# Shaping a minibinder against an X8 domain

Our target is an X8 domain-containing protein from the fabids, a group of flowering plants, and the sequence we work with may be just one domain of it. The site is mostly loops, with a little helix and strand, and is rich in aromatic and small polar side chains.

Here is the target: MNSEPYKGKIWCLVAKGPNRSEVRSALSYASSQGNKTCDPIQLGKRCHKPDSVTWHASYEFSSYWTQFRWSGGTCYFNGLATQAVKYPSYGSCKFPSATL

And here is our starting design, a helical minibinder of 93 residues: DENVIKLLVLARQLLDLVIEVAKNVPEAKKTVRKLRRLFKRIVKNLSKKDVKKFAKVVDNFLKRFGKGQPKKLVNHIIKTLKKFEKVMKKVFQ

The two are predicted to dock like this:
């Protein structure tokens, strides 16, 4: 019997197949709620590329969720997001992560 | 064990979905607190008893508060709970 806690990292990413307009709206909402959570995805910053709304939203959802997950924030975003145990990496960009 | 990880992720998904409901239903805050305590126990020390209790608390929550909530959110909870119960059977076989 495995009784040891899972200590791996977890992310909040854009779910497969969502509408990009809805994703853009959710990105704007999460950015307005977070403390500097969107700074790294701004033009010229380390997480701006690839320049896609899905990439930017997945970064921001992970940053938002890691900041607020125990104070009422969720990885729901009206069904646009889900928790994941892997995230896509690109260049020097690292997504903020949480433990469960 | 991959099934254990899947179970824990599904539990976290369920907790987040119940929190979403509770944003508009103050009466649901007690259920959120109960699920948070159970979730933390399950992550620290996985037990069949606590996992079954978690599923039952979510199911009772749906019965009490599901009617007045957006169908998309309710259906997401139902679907996720079904996955959770299926994985629970695999973990504790």
């Amino acid at each position: 019997m495995n009784s040891e806690p899972y200590k791996g990292k977890i992310w909040c990413l854009v779910a497969k197949g969502p509408n990009r307009s809805e994703v853009r709206s959710a990105l704007s909402y999460a950015s307005s709620q977070g403390n500097k959570t969107c700074d790294p995805i701004q033009l010229g910053k380390r997480c701006h590329k690839p320049d896609s709304v899905t990439w930017h939203a997945s970064y921001e959802f992970s940053s938002y969720w890691t900041q607020f997950r125990w104070s009422g924030g969720t990885c729901y975003f009206n069904g646009l997001a889900t928790q994941a145990v892997k995230y896509p990496s690109y260049g020097s960009c690292k997504f903020p992560s949480a433990t469960l | 064990d991959e099934n254990v990880i899947k179970l824990l992720v599904l539990a976290r998904q369920l907790l987040d979905l119940v929190i979403e409901v509770a944003k508009n239903v103050p009466e649901a805050k007690k259920t959120v607190r109960k699920l948070r305590r159970l979730f933390k126990r399950i992550v620290k020390n996985l037990s069949k008893k606590d996992v079954k209790k978690f599923a039952k608390v979510v199911d009772n929550f749906l019965k009490r508060f599901g009617k007045g909530q957006p169908k998309k959110l309710v259906n997401h909870i139902i679907k996720t709970l079904k996955k959770f119960e299926k994985v629970m059977k695999k973990v504790f076989q």

Every structure and binding effect we'll see is computed, and none has been measured.

The binder's first helix runs across the site. Its I5 and L8 lean on target Y6, R12 lies among target W65, W70 and L100, and D16 and E20 make hydrogen bonds near the middle. The second helix covers target W70, and the fourth reaches target Y76.

We compare each mutant with the working design, our best so far, and carry mutations forward only when they improve on it.

## 1. R12→K/R36→L

With R12→K/R36→L, the binder is predicted to bind far less avidly. Both arginines touch target W70 and hydrogen-bond to the target's backbone, R12 at R69 and R36 at W70. Lysine and leucine lose those bonds, and the lysine still holds a positive charge near target R69. The binder's L15, F39 and K40 also leave W70, so the mutant seems to give up contacts without relieving the repulsion.

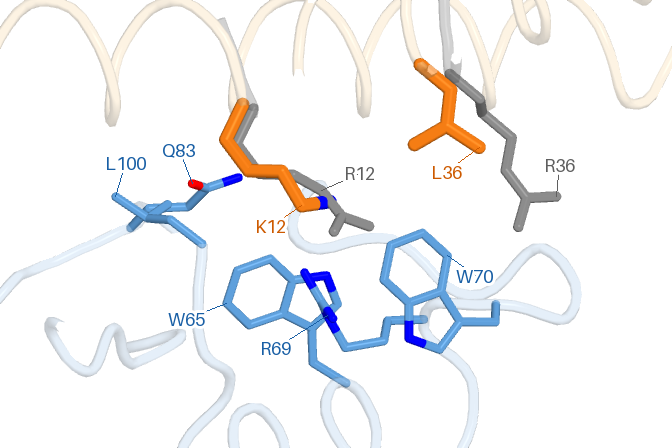
R12→K/R36→L beside target W65, R69, W70, Q83 and L100, with old side chains gray, new ones orange and target residues blue. The close-ups each come from a single predicted structure, whose polar contacts are dashed; the text follows the consensus of the predictions, so the two can differ.

## 2. D16→Y/E20→H

By the model's reckoning, D16→Y/E20→H is a far weaker binder than the working design. Look at what these first-helix acids do: D16 hydrogen-bonds to target W65, Q83 and the backbone of C75, and E20 to target T74. The mutant can't be placed reliably, so we have no new contacts to read. Bulky rings plausibly fit this polar patch poorly.

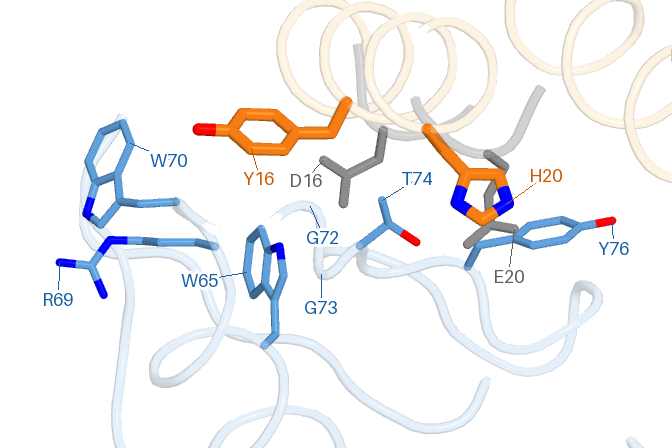
D16→Y/E20→H with target W65, R69, W70, T74 and Y76.

## 3. D16→K/F39→Y

Here's the predicted takeaway for D16→K/F39→Y: binding deteriorates sharply. Lysine reverses the charge at position 16 and cannot accept hydrogen bonds as aspartate does. On the second helix, tyrosine adds a hydroxyl to a ring that rests against target W70 and L100. Either could hurt, and with no trustworthy placement we can't separate them.

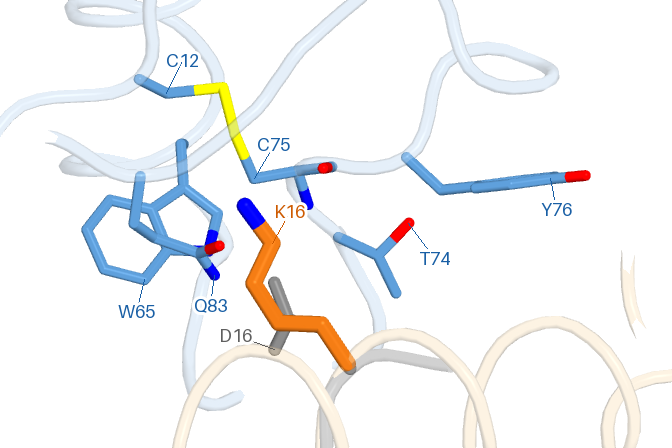
D16→K, laid onto the earlier design's pose, near target W65, T74, C75, Y76 and Q83.

## 4. Q13→L/F39→L

With Q13→L/F39→L, we expect the binder to bind less avidly. On the first helix, Q13's hydrogen bond to target T82 gives way to a leucine that only grazes target C75 and Q83. L39 loses the phenylalanine's hold on target W70 and L100. The binder's V9 and V43 find new contacts, evidently without compensating. Perhaps leucine is too short to replace the ring at 39.

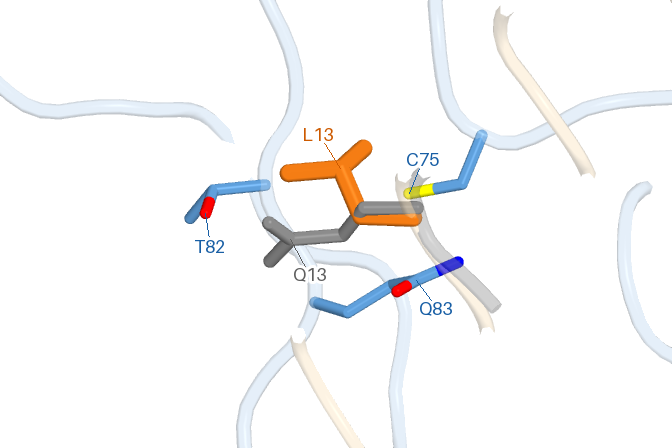
Q13→L next to target C75, T82 and Q83.

## 5. L8→F/R12→Y

The model rates L8→F/R12→Y a weaker binder than the working design. F8 keeps target Y6 but lets go of L100. Y12 lies against target W65 and L100 and hydrogen-bonds to R69, which sounds attractive, since the like-charge pairing is gone. Yet position 12 loses target W70, as do the binder's L15, F39 and K40. This mutant alone can't tell us which ring is responsible.

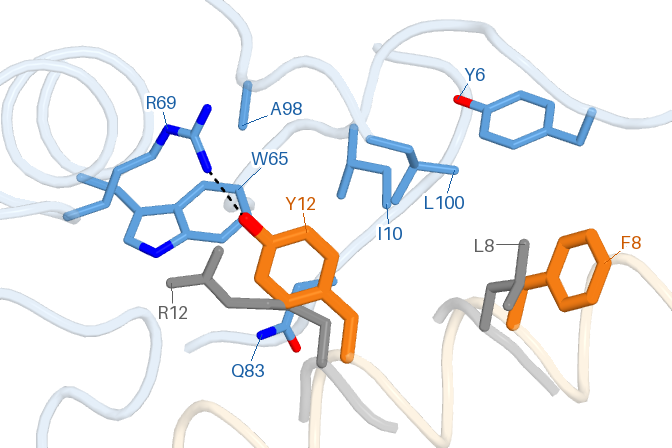
L8→F/R12→Y among target Y6, W65, R69, Q83 and L100.

## 6. D1→A/L8→F

For D1→A/L8→F, the prediction is that binding holds about steady. Position 1, at the binder's tip, has no lasting contact either way, and F8 touches target Y6 and L100 just as leucine does. So this spot appears to accept either hydrophobic side chain, which points to Y12 as the likelier problem in the previous mutant. With no gain, we keep the starting design.

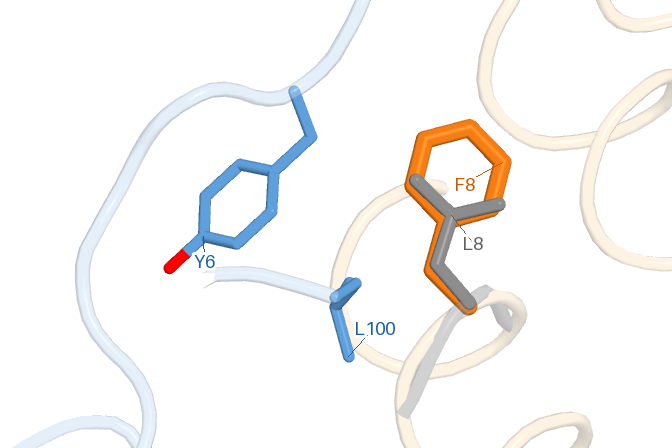
L8→F alongside target Y6 and L100.

## 7. E20→D/L73→G

With E20→D/L73→G, the binder is expected to bind much less avidly. E20 hydrogen-bonds to target T74 and, like L73 on the fourth helix, sits against target Y76. Aspartate keeps the charge but shortens the reach, while glycine removes a side chain and tends to loosen a helix. No dependable binding position emerges, so weakened contact around Y76 remains an inference.

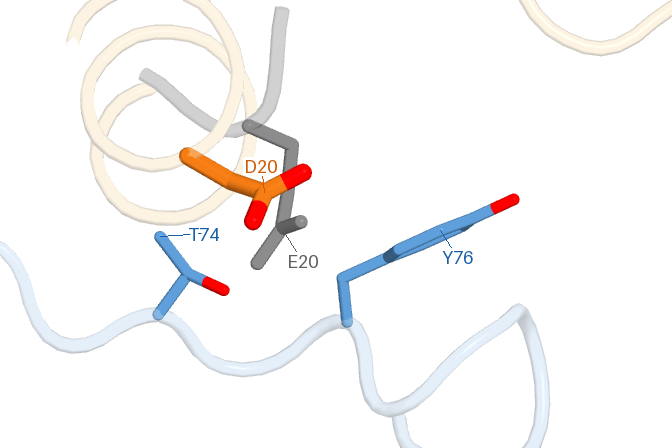
E20→D, laid onto the earlier design's pose, with target T74 and Y76.

## 8. R12→H/L46→G

By the model's reckoning, R12→H/L46→G is a stronger binder, and it becomes our working design. Histidine keeps target W65 and L100 and hydrogen-bonds to both R69 and Q83. Being compact and mostly neutral, it plausibly fits here while easing the repulsion from R69. The binder's V9 and Q13 also gain contacts with target Q83, although D16 loses its bond there.

Notice that positions 12 and 15 leave target W70, so those contacts appear dispensable. The loop residue L46 only brushes target N2, and glycine makes no lasting contact. Histidine is the tempting explanation, but the two mutations arrive together.

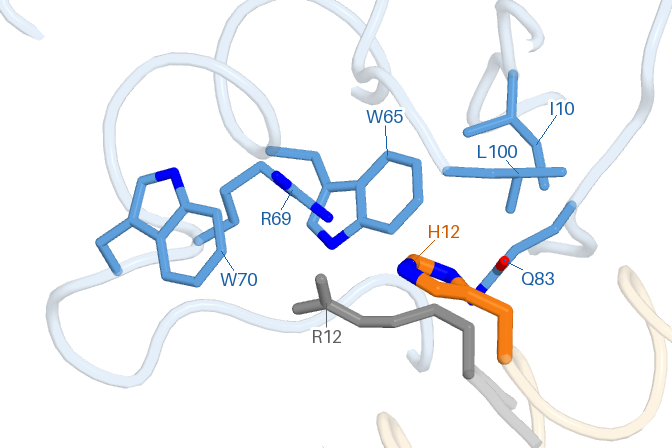
R12→H surrounded by target I10, W65, R69, W70, Q83 and L100.

## 9. H12→Y/Q13→M

The computed takeaway for H12→Y/Q13→M is that binding deteriorates badly. Tyrosine retains target W65, L100 and the bond to R69, but misses histidine's bond to Q83. Methionine still touches target Q83, without glutamine's bonds to its backbone and to T82. The binder's V9 leaves Q83 too, while D16 regains its bond there. For a second time, tyrosine at 12 accompanies a decline, perhaps because it is too large.

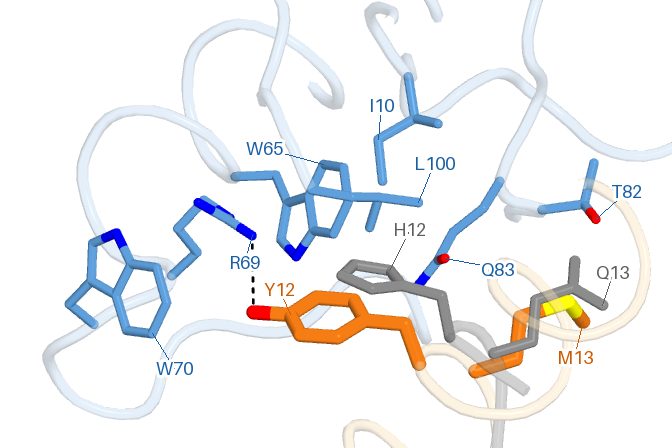
H12→Y/Q13→M with target W65, R69, T82, Q83 and L100.

## 10. L17→E/K23→A

With L17→E/K23→A, the binder should bind less avidly, according to the prediction. Both positions are on the first helix. L17 rests on target Y76, whereas glutamate makes no lasting contact. K23 only skims target G72 and T74, and alanine loses even that. The likelier cost is trading a hydrophobic partner of the tyrosine ring for a charged group that prefers water.

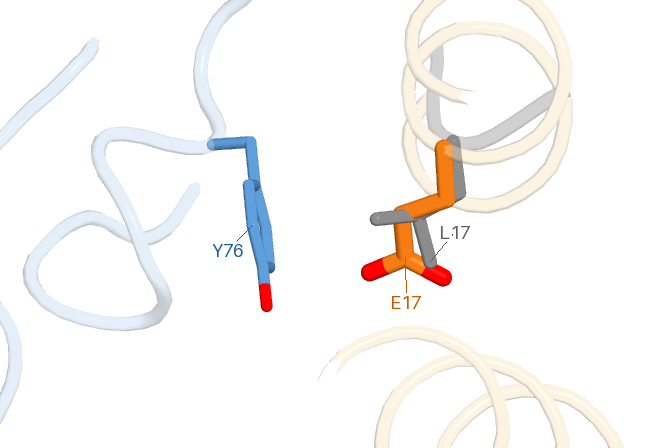
L17→E beside target Y76.

## 11. I5→L/F39→E

As modelled, I5→L/F39→E is a far weaker binder than the working design. Leucine at 5 actually makes fuller contact with target Y6 than isoleucine now does. But glutamate at 39 scarcely reaches target L100, where phenylalanine sat snugly, and a charge is a poor partner for leucine. The binder's H12 also loses its bond to target Q83. Suspicion falls mainly on position 39.

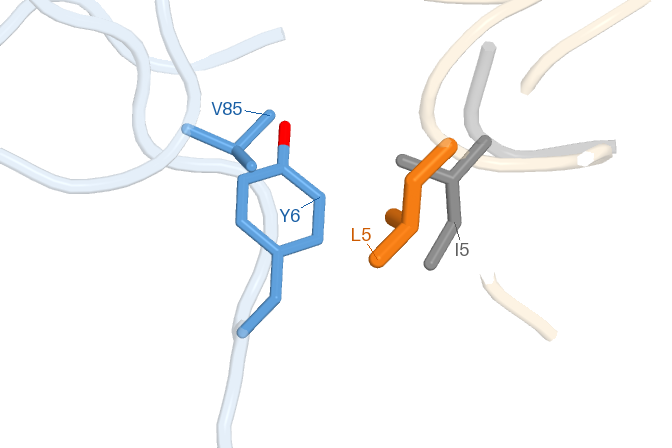
I5→L near target Y6 and V85.

## 12. D16→Q/I19→L

Here's the modelled result for D16→Q/I19→L: binding falls off steeply. Both mutations look mild. Glutamine preserves the hydrogen bonds to target W65 and the C75 backbone but loses T74. A turn along the helix, leucine keeps target T74 but loses G72. The binder's H12 also drops its bond to target R69, and R36 leaves W70. Exact shape seems to matter here, and aspartate's charge may too.

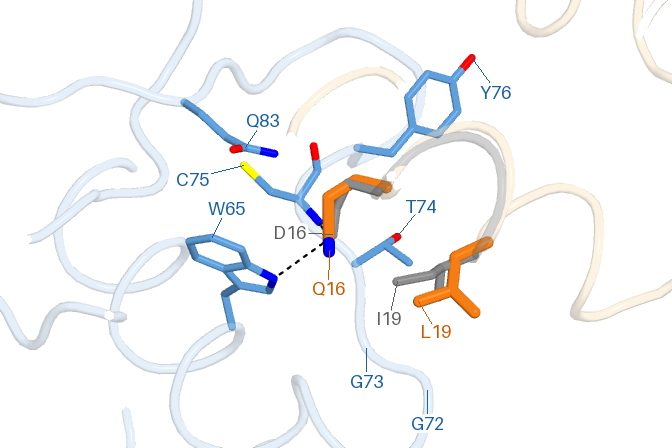
D16→Q/I19→L against target W65, G72, T74, C75 and Q83.

## 13. L8→E/I19→G

With L8→E/I19→G, the binder is predicted to hold the target far less avidly. Glutamate makes only glancing contact with target Y6, where leucine lay against the ring. Glycine gives up isoleucine's contacts with target G72 and T74. The binder's K23 gains a hydrogen bond to the G72 backbone, which apparently can't make up for hydrophobic surface lost at both ends of the helix.

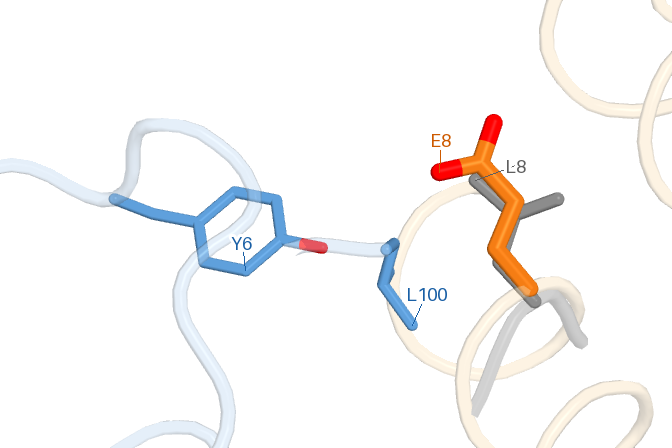
L8→E with target Y6 and L100.

## 14. V9→W/R36→N

By the model's estimate, V9→W/R36→N is a much weaker binder. In the working design, V9 on the first helix nestles against target I10 and Q83, and R36 lies along target W70. Tryptophan may be too big for the first spot, and asparagine too short for the second. The mutant has no reliable placement to check either idea against.

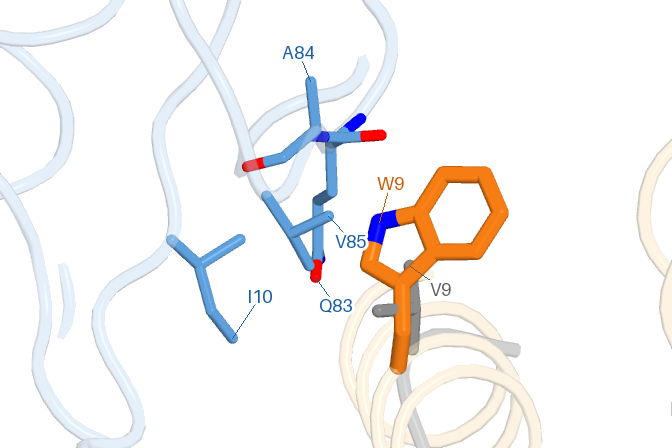
V9→W near target I10, Q83, A84 and V85.

## 15. V4→L/Q13→T

Here's the predicted takeaway for V4→L/Q13→T: binding improves, and we carry both mutations forward. Position 4, early in the first helix, has no lasting target contact before or after. Threonine gives up glutamine's hydrogen bonds to target T82 and the Q83 backbone, and only brushes Q83. The contacts don't explain this gain. They do suggest that losing those bonds was not, by itself, what hurt the earlier mutants at 13.

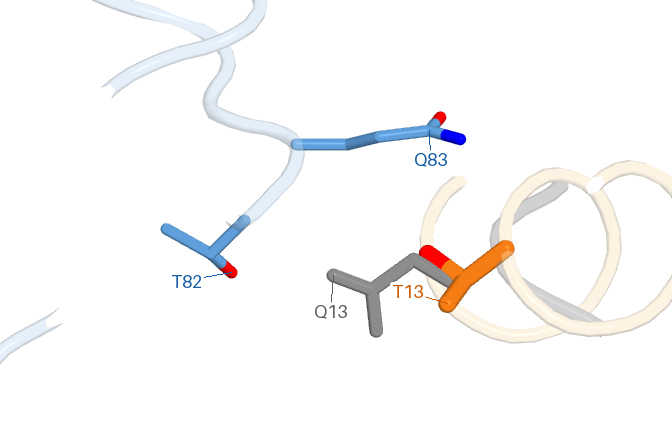
Q13→T beside target T82 and Q83.

## 16. H12→D/D16→E

With H12→D/D16→E, the binder is expected to bind less avidly, so the working design stays. Both new acids form salt bridges with target R69, and both hydrogen-bond to Q83. However, position 12 loses its contact with target W65, and the binder's I19 slips off target G72. Perhaps fit outweighs charge pairing here, or the neighbouring acids repel each other.

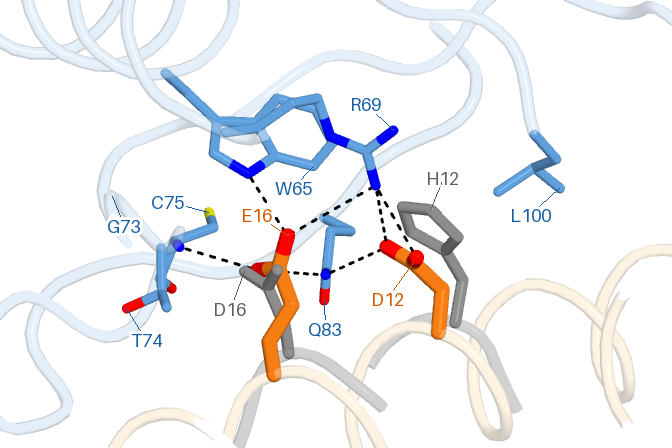
H12→D/D16→E with target W65, R69, T74, C75, Q83 and L100.

## What this target wants

Our best design is the fifteenth mutant, which differs from the start by V4→L/R12→H/Q13→T/L46→G. It is predicted to bind far better than the starting design, with a confidently modelled interface.

Here is its sequence: DENLIKLLVLAHTLLDLVIEVAKNVPEAKKTVRKLRRLFKRIVKNGSKKDVKKFAKVVDNFLKRFGKGQPKKLVNHIIKTLKKFEKVMKKVFQ

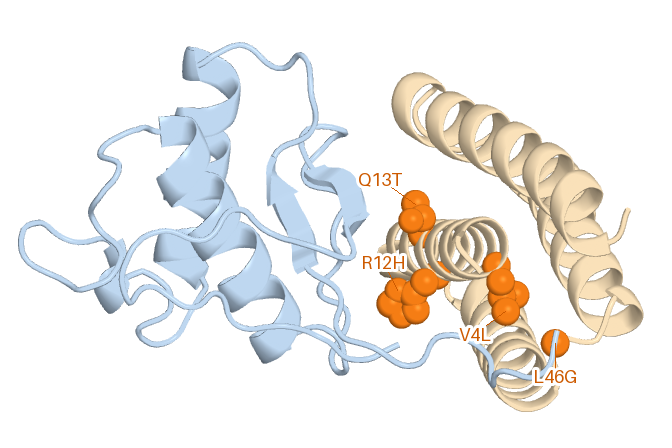
The whole final complex, with the target pale blue, the binder pale orange and side chains that differ from the start as orange spheres.

Because the mutations come in pairs, our lessons about single positions are inferences. At the centre, the predictions favor a compact histidine at binder position 12, touching target W65 and L100 and bonding to R69 and Q83. They favor aspartate at 16, bonding to target W65 and the C75 backbone, and glutamate at 20, reaching target T74. Position 13 does well with a small threonine.

Around that polar core, they favor hydrophobic side chains: I5 and L8 against target Y6, a small V9 by target I10 and Q83, I19 on target G72 and T74, F39 on target L100, and L17 and L73 around target Y76. The long R36 is worth keeping along target W70.

What they discourage is charge at 8, 17 or 39, glycine at 19 or 73, large rings at 9, 12 or 16, and pairing extra charge with target R69 at the expense of a close fit.